Changing a minibinder against a kinesin light chain

The target was a kinesin light chain from Rotaria sordida, possibly a single domain of it: MGEYSKALTLYERGLEIWKIALPPNHPDLASSYGNIGNVYDNMGEYSKALSSHERSLEIHKIALPPNHPDLAASYNNIGNVYYKMGDYSKALSYYEKAHEIDRKTLPPNHPHIAQSKRSIDNVKKKM

The starting binder had 63 residues: SEDATVRRIVFMVFEQLIKAFPGELGERLRRMYEEAKHMPPSEALEVLEEALDLVEKYLAANQ

Modelled complex:
């Protein structure tokens, strides 16, 4: 079994322990789902990436205020996966959600504002 | 790289376990994590597997 495959197997064991040890909507659990979502995204496993990021987003929506920066990050991550899948309509929708939060809550020169604006512009060019 | 991603996964799981299990178990996990930080990926994975075995035994004992 390759080192990647073993690492993912051990991560899944850790996640099951983490689910037992923490309340179901703990922010650290959301971070764990977000982290593995990014790993699946980088591997091209887009269905698994979406499932992981959606679980992270679900927890964040319950645990955080409505304009929290971690919500924006979750929306951006989902947008990135849809963009790589070629679903530009869904990518745009999620990038706009992230940008709206960032615009309301961050200083105008914050890197996340520039990032979400670039993401919107790039996907619009594909459409 | 693949090695960097494997190491990142190992570190993420260790950090999660240490946060979840303070006290004597947490201190032991911390020592294992410090050891794993200096290992090649295959050896670091073996240390992580041992850490997971330890935590799972702890959880079984506390049912």
């Amino acid at each position: 079994m390759g080192e990647y495959s073993k690492a993912l197997t051990l991560y899944e064991r850790g996640l099951e322990i983490w689910k037992i040890a923490l309340p179901p909507n703990h922010p650290d659990l959301a971070s764990s789902y977000g982290n593995i979502g990014n790993v699946y995204d980088n591997m091209g496993e887009y269905s698994k990436a979406l499932s992981s990021h959606e679980r992270s987003l679900e927890i964040h929506k319950i645990a955080l205020p409505p304009n929290h920066p971690d919500l924006a990050a979750s929306y951006n991550n989902i947008g990135n996966v849809y963009y790589k899948m070629g679903d530009y309509s869904k990518a745009l929708s999620y990038y706009e959600k992230a940008h709206e939060i960032d615009r309301k809550t961050l200083p105008p020169n914050h890197p996340h504002i520039a990032q979400s604006k670039r993401s919107i512009d790039n996907v619009k060019k594909k459409m | 790289s693949e090695d960097a991603t494997v190491r990142r996964i190992v570190f993420m799981v260790f950090e999660q376990l240490i946060k979840a299990f303070p006290g004597e178990l947490g201190e032991r996990l911390r020592r294992m994590y410090e050891e794993a930080k200096h290992m090649p990926p295959s050896e670091a994975l073996e240390v992580l597997e041992e850490a997971l075995d330890l935590v799972e035994k702890y959880l079984a004992a506390n049912q």

The site was largely helical. The binder's first helix lay along target Y4, A7, Y11 and W18, while its third covered target L10 and I17 and set acidic residues against target K6 and R13. All structures and binding effects described here were computed, not measured. Each mutant was compared with the template, the best design up to that point.

1. V13L changed a valine that rested against target Y11. With it applied, predicted binding stayed flat and the template stood. Leucine kept the same partner, so the extra carbon apparently added little.

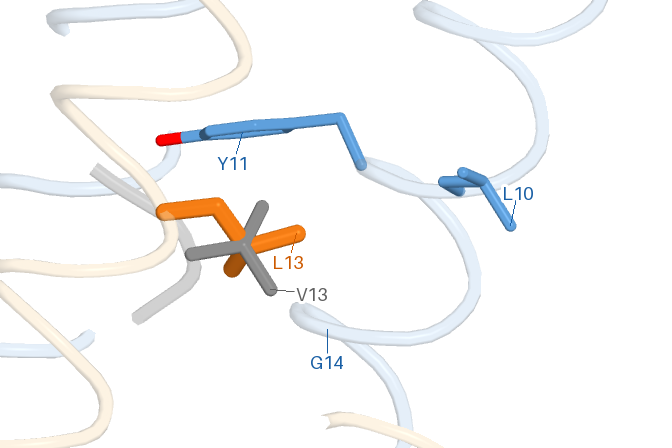
V13L with target L10, Y11 and G14, showing the old side chain in gray, the new in orange and target residues in blue. These views use one predicted model apiece and draw its polar contacts as dashes; the description keeps to bonds found in a majority of the models.

2. F21L/P41H changed a loop phenylalanine lying against target I17 and A21, and a proline that grazed target E3. The mutant was predicted to match the template, which was kept. Binder L21 lost its hold, while binder H41 and S42 hydrogen-bonded to target E3; loss and gain may have cancelled.

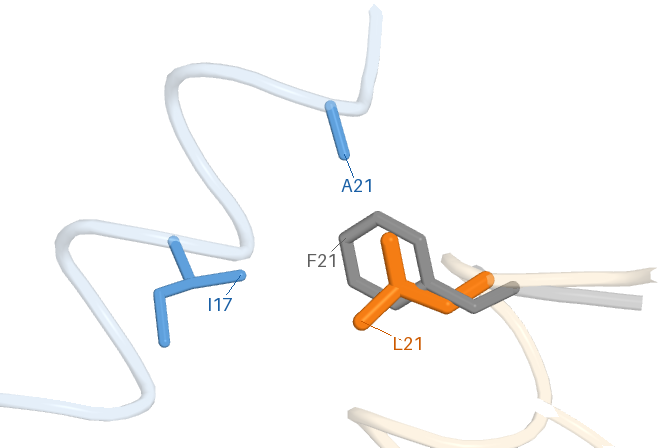
F21L with target I17 and A21.

3. R8L/L45M replaced an arginine that brushed target N35 and a leucine against target E3, K6 and A7. Introducing them gave no shift in computed binding, and neither was kept. Binder L8 found no lasting partner, while M45 held the old contacts and reached target L10, suggesting that methionine fitted there too.

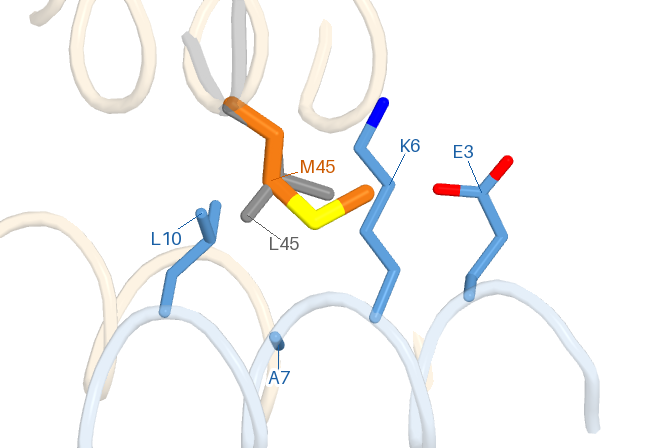
L45M with target E3, K6, A7 and L10.

4. L45I changed that same leucine beside target E3, K6 and A7. Predicted association was on par with the template, which stayed. Binder I45 and V6 both lost target A7, so those contacts were probably dispensable.

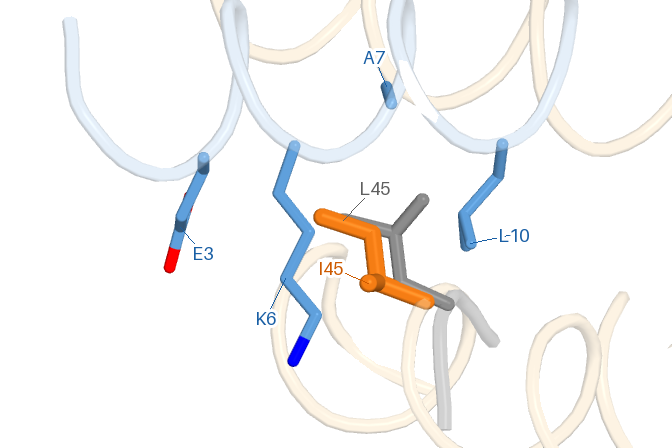
L45I with target E3, K6, A7 and L10.

5. Q16M replaced a glutamine that leaned on target W18 and hydrogen-bonded to target S32. Predicted binding went up, and this became the template. Methionine settled among target Y11, G14, L15 and W18, with a backbone hydrogen bond to the tryptophan. A flexible nonpolar chain probably suited this aromatic-lined spot better than an amide, which is costly to strip of water.

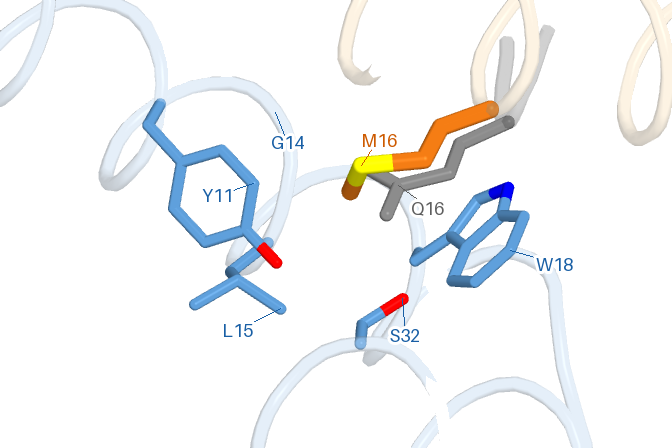
Q16M with target Y11, G14, L15, W18 and S32.

6. F21Y/L52P changed residues that touched target I17 and target L10 and R13, respectively. The template remained the better predicted binder. Binder Y21 kept its contact, but P52 traded target L10 for I17, and several first-helix contacts vanished. Proline breaks a helix's backbone hydrogen bonding and was the likelier cause, though it was not tested alone.

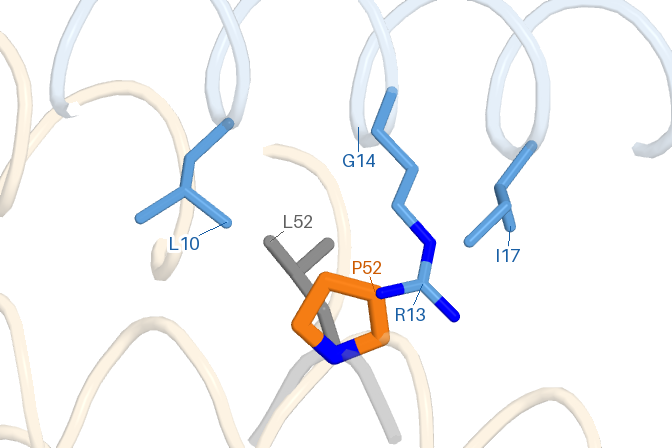
L52P with target L10, R13, G14 and I17.

7. D3R reversed the charge of an aspartate near target E3. Introducing it left modelled binding where it was, and the template stood. Arginine made no lasting contact, and the repulsion it removed was presumably minor.

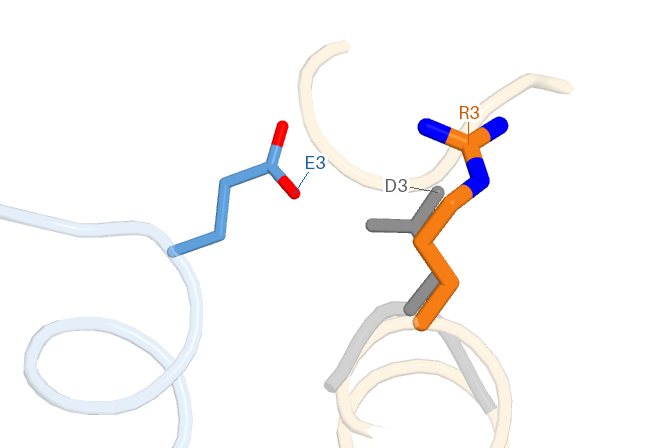
D3R with target E3.

8. M12G/S42H replaced a methionine against target Y11 and N35 and a serine that skimmed target E3. Association was predicted to be disfavored, and the pair was dropped. Neither new residue engaged the target. Glycine removed a contacting side chain and tends to loosen helices, making it the more plausible source of the decline.

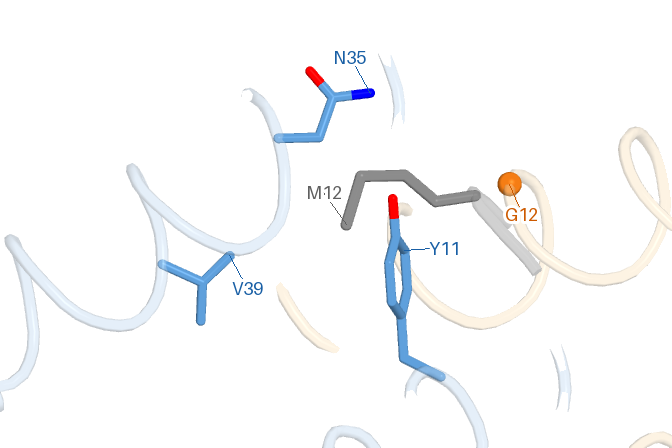
M12G with target Y11, N35 and V39.

9. D53E lengthened an aspartate salt-bridged to target R13. Predicted binding stayed flat, leaving the template in place. The glutamate only grazed that arginine, perhaps at little cost because binder E49 and E56 also paired with it.

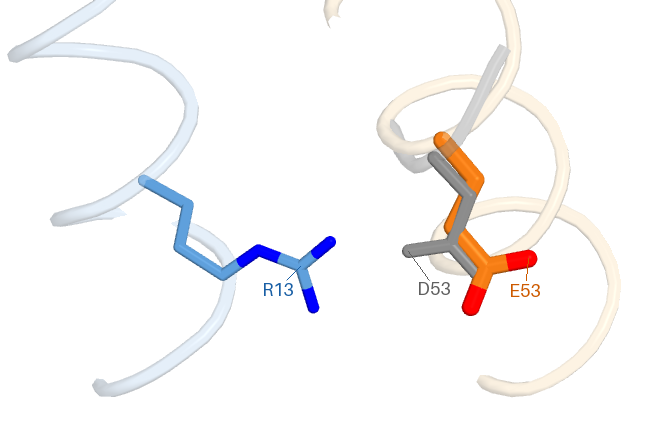
D53E with target R13.

10. T5A/K19R changed a threonine against target Y4 and M43, and a lysine that lay on target W18 and paired with target D28. The mutant was predicted to outperform the template and replaced it. Both new residues kept those partners; binder I9 exchanged target Y11 for L8 and I36, and binder M12 also reached target I36. Small, helix-favoring alanine may have let the helix seat better, but arginine could equally have contributed.

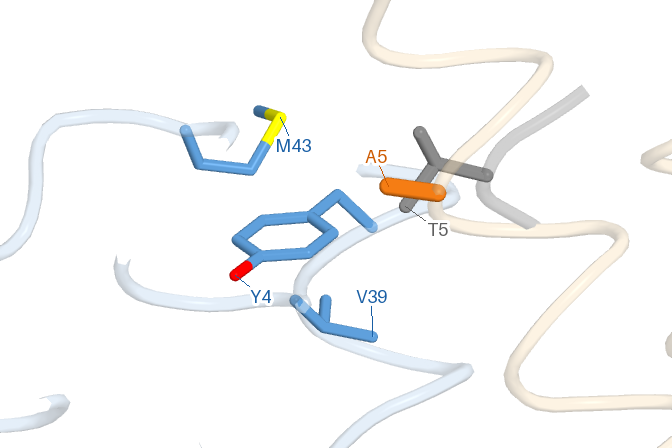
T5A with target Y4, V39 and M43.

11. E2D/L45K changed a glutamate that lay against target Y4 and hydrogen-bonded to its backbone, and a leucine touching target E3 and A7. Introducing them brought a steep decline in predicted binding, and both were discarded. Binder D2 lost target Y4 and merely brushed target M1. Binder K45 paired with target E3, but sat near the like charge of target K6 and against nonpolar A7 and L10. Either change could have been responsible.

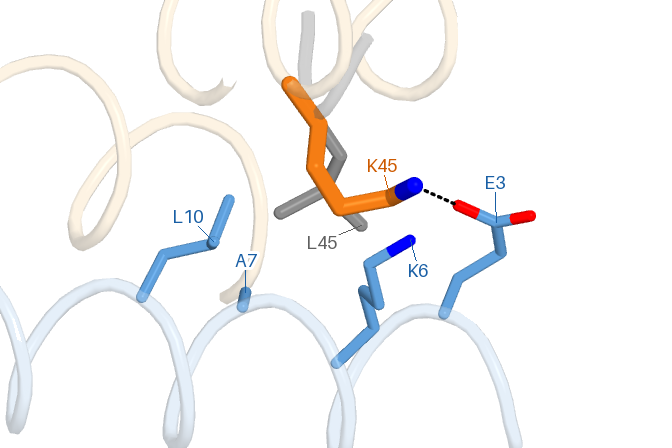
L45K with target E3, K6, A7 and L10.

12. V6A/V13I changed valines that touched target E3, Y4 and A7 and target Y11, respectively. Computed association was on par with the template, which was retained. Alanine kept only target E3, while isoleucine added target L10, possibly offsetting the loss.

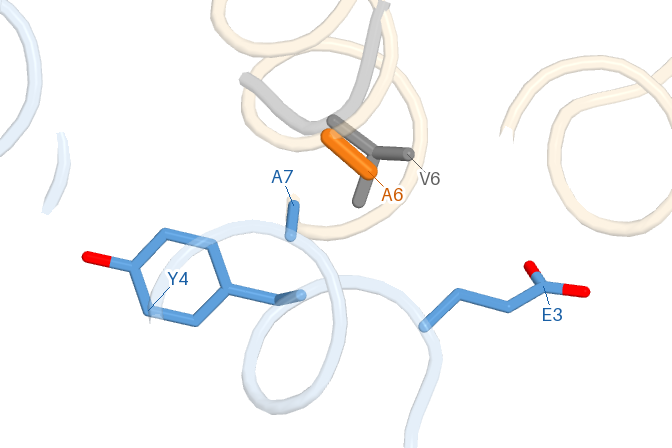
V6A with target E3, Y4 and A7.

13. D3R/L17S replaced the aspartate near target E3 and a leucine against target I17. Predicted binding rose, giving a new template. Binder R3 again had no lasting partner, but S17 hydrogen-bonded to target W18. Binder V13 also reached that tryptophan and binder A20 met target L22, while binder M16 left target G14 and L15 for D28 and lost its backbone hydrogen bond. Since D3R alone had been neutral in an earlier template, the small polar serine probably supplied the gain.

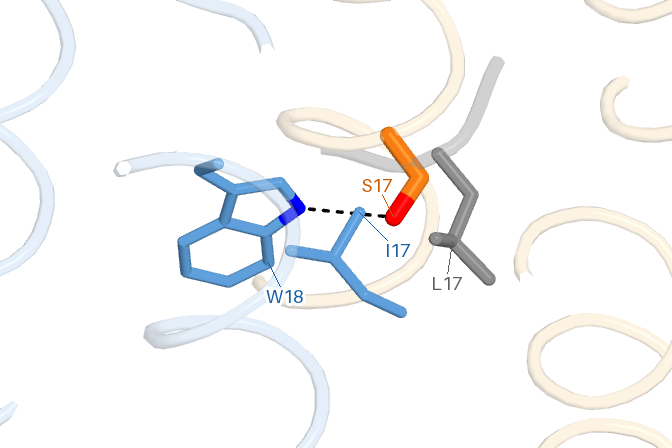
L17S with target I17 and W18.

14. A5Y/S17R changed the alanine against target Y4 and M43 and the serine bonded to target W18. The template was by far the better predicted binder and stayed. Binder Y5 added target V39 and a hydrogen bond to target N42, while binder R17 touched target W18 without bonding to it. Binder V6, I9 and V13 each lost a partner, suggesting that bulk at one or both positions displaced the helix.

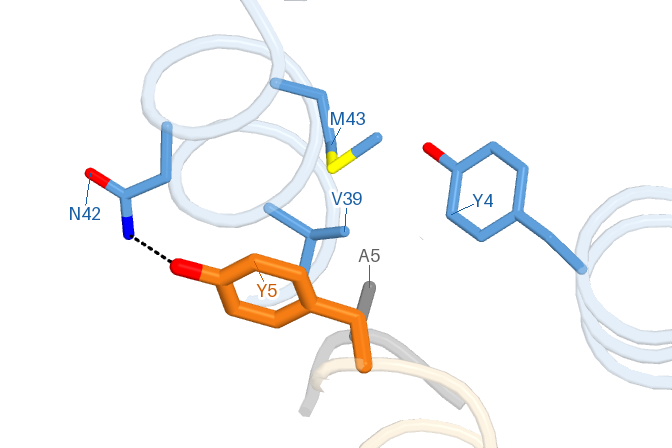
A5Y with target Y4, V39, N42 and M43.

15. L52F enlarged a leucine lying against target L10, R13 and I17. Introducing it lowered computed binding, and it was dropped. The ring added target G14, but the bridge from binder E49 to target R13 broke, as did the contact of binder A20 with target L22. It was probably too bulky to fit without disturbing the interface.

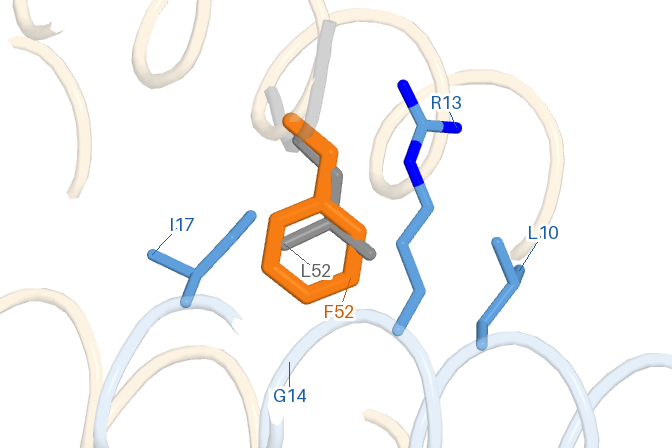
L52F with target L10, R13, G14 and I17.

16. M12F/E46D changed a methionine against target N35 and I36 and a glutamate that grazed target K6. Predicted association was disfavored relative to the template, which stood. Binder D46 gained a salt bridge to target K6, but F12 lost target I36, perhaps because a rigid ring could not follow methionine's path.

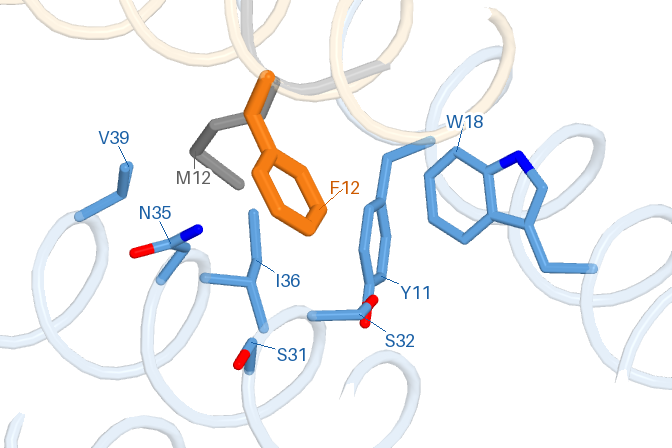
M12F with target Y11, W18, S32, N35, I36 and V39.

17. M12Y/E49D changed that methionine beside target N35 and I36, and a glutamate that touched target L10 and bridged target K6 and R13. Predicted binding went down, and neither was kept. Tyrosine exchanged target I36 for Y11, and the shorter aspartate lost target K6. Either loss might explain the decline.

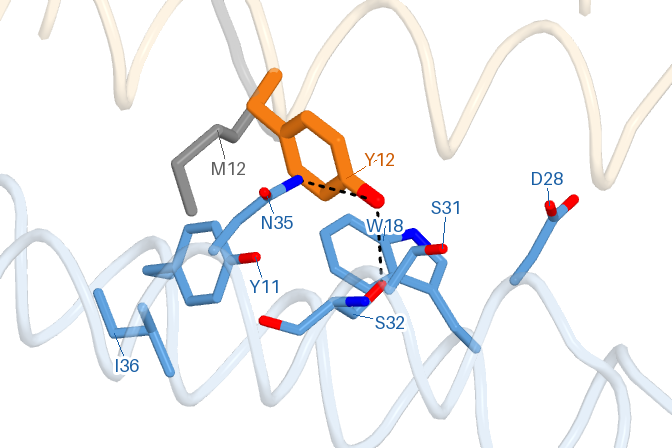
M12Y with target Y11, W18, S32, N35 and I36.

18. R3I/E56D replaced an arginine without a lasting partner and a glutamate that bridged target R13 and touched target I17. The mutant was predicted to match the template, which was retained. Binder I3 stayed uninvolved, and D56 kept the bridge but lost target I17. Binder E49 also let go of target R13, suggesting some redundancy among the acids.

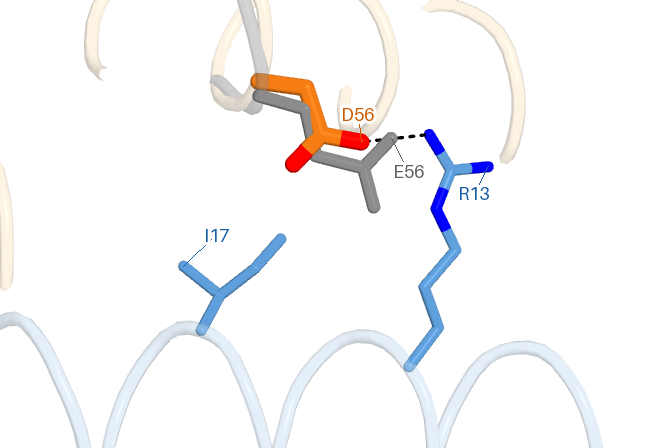
E56D with target R13 and I17.

19. E2S/M12Y changed the glutamate against target Y4 and M43 and the methionine against target N35 and I36. Introducing them caused a large drop in predicted binding, and the template stood. Serine only brushed target Y4, and tyrosine again swapped target I36 for Y11. Both mutants that shortened binder E2 fell steeply, hinting that its reach mattered, although each carried a second change.

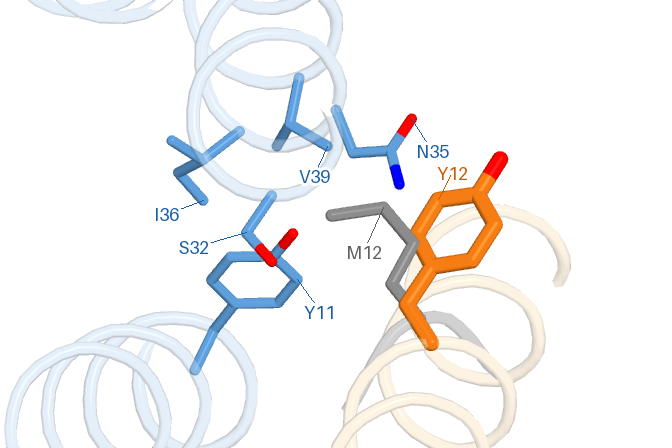
M12Y with target Y11, S32, N35, I36 and V39.

The best design was mutant 13, carrying D3R/T5A/Q16M/L17S/K19R, with a confidently modelled interface and far better predicted binding than the start: SERAAVRRIVFMVFEMSIRAFPGELGERLRRMYEEAKHMPPSEALEVLEEALDLVEKYLAANQ

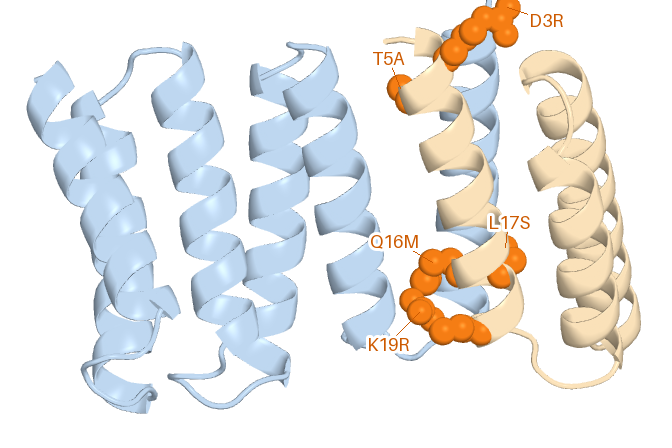
The final complex, with the target in pale blue, the binder in pale orange and side chains that differ from the start as orange spheres.

The predictions favored a first helix fitted closely to the target's aromatic residues. Around target W18, that meant methionine at binder position 16, a small hydrogen-bonding serine at 17 and arginine at 19 pairing with target D28. Near target Y4 and M43, they favored a full-length glutamate at binder position 2 and alanine at 5, with binder I9 and M12 reaching target I36. Apart from Q16M, these preferences came from paired changes or from contacts alone.

On the third helix, the predictions favored a nonpolar side chain at binder position 45, leucine at 52 over target L10 and I17, and acids at 49, 53 and 56 facing target R13, with some latitude in length at the last two. Binder position 3 tolerated varied chemistry, and 13 accepted similar aliphatic residues. They argued against phenylalanine at 52 and, less cleanly, against proline there, glycine or aromatics at 12, lysine at 45, shortening at 2 and joint enlargement of 5 and 17.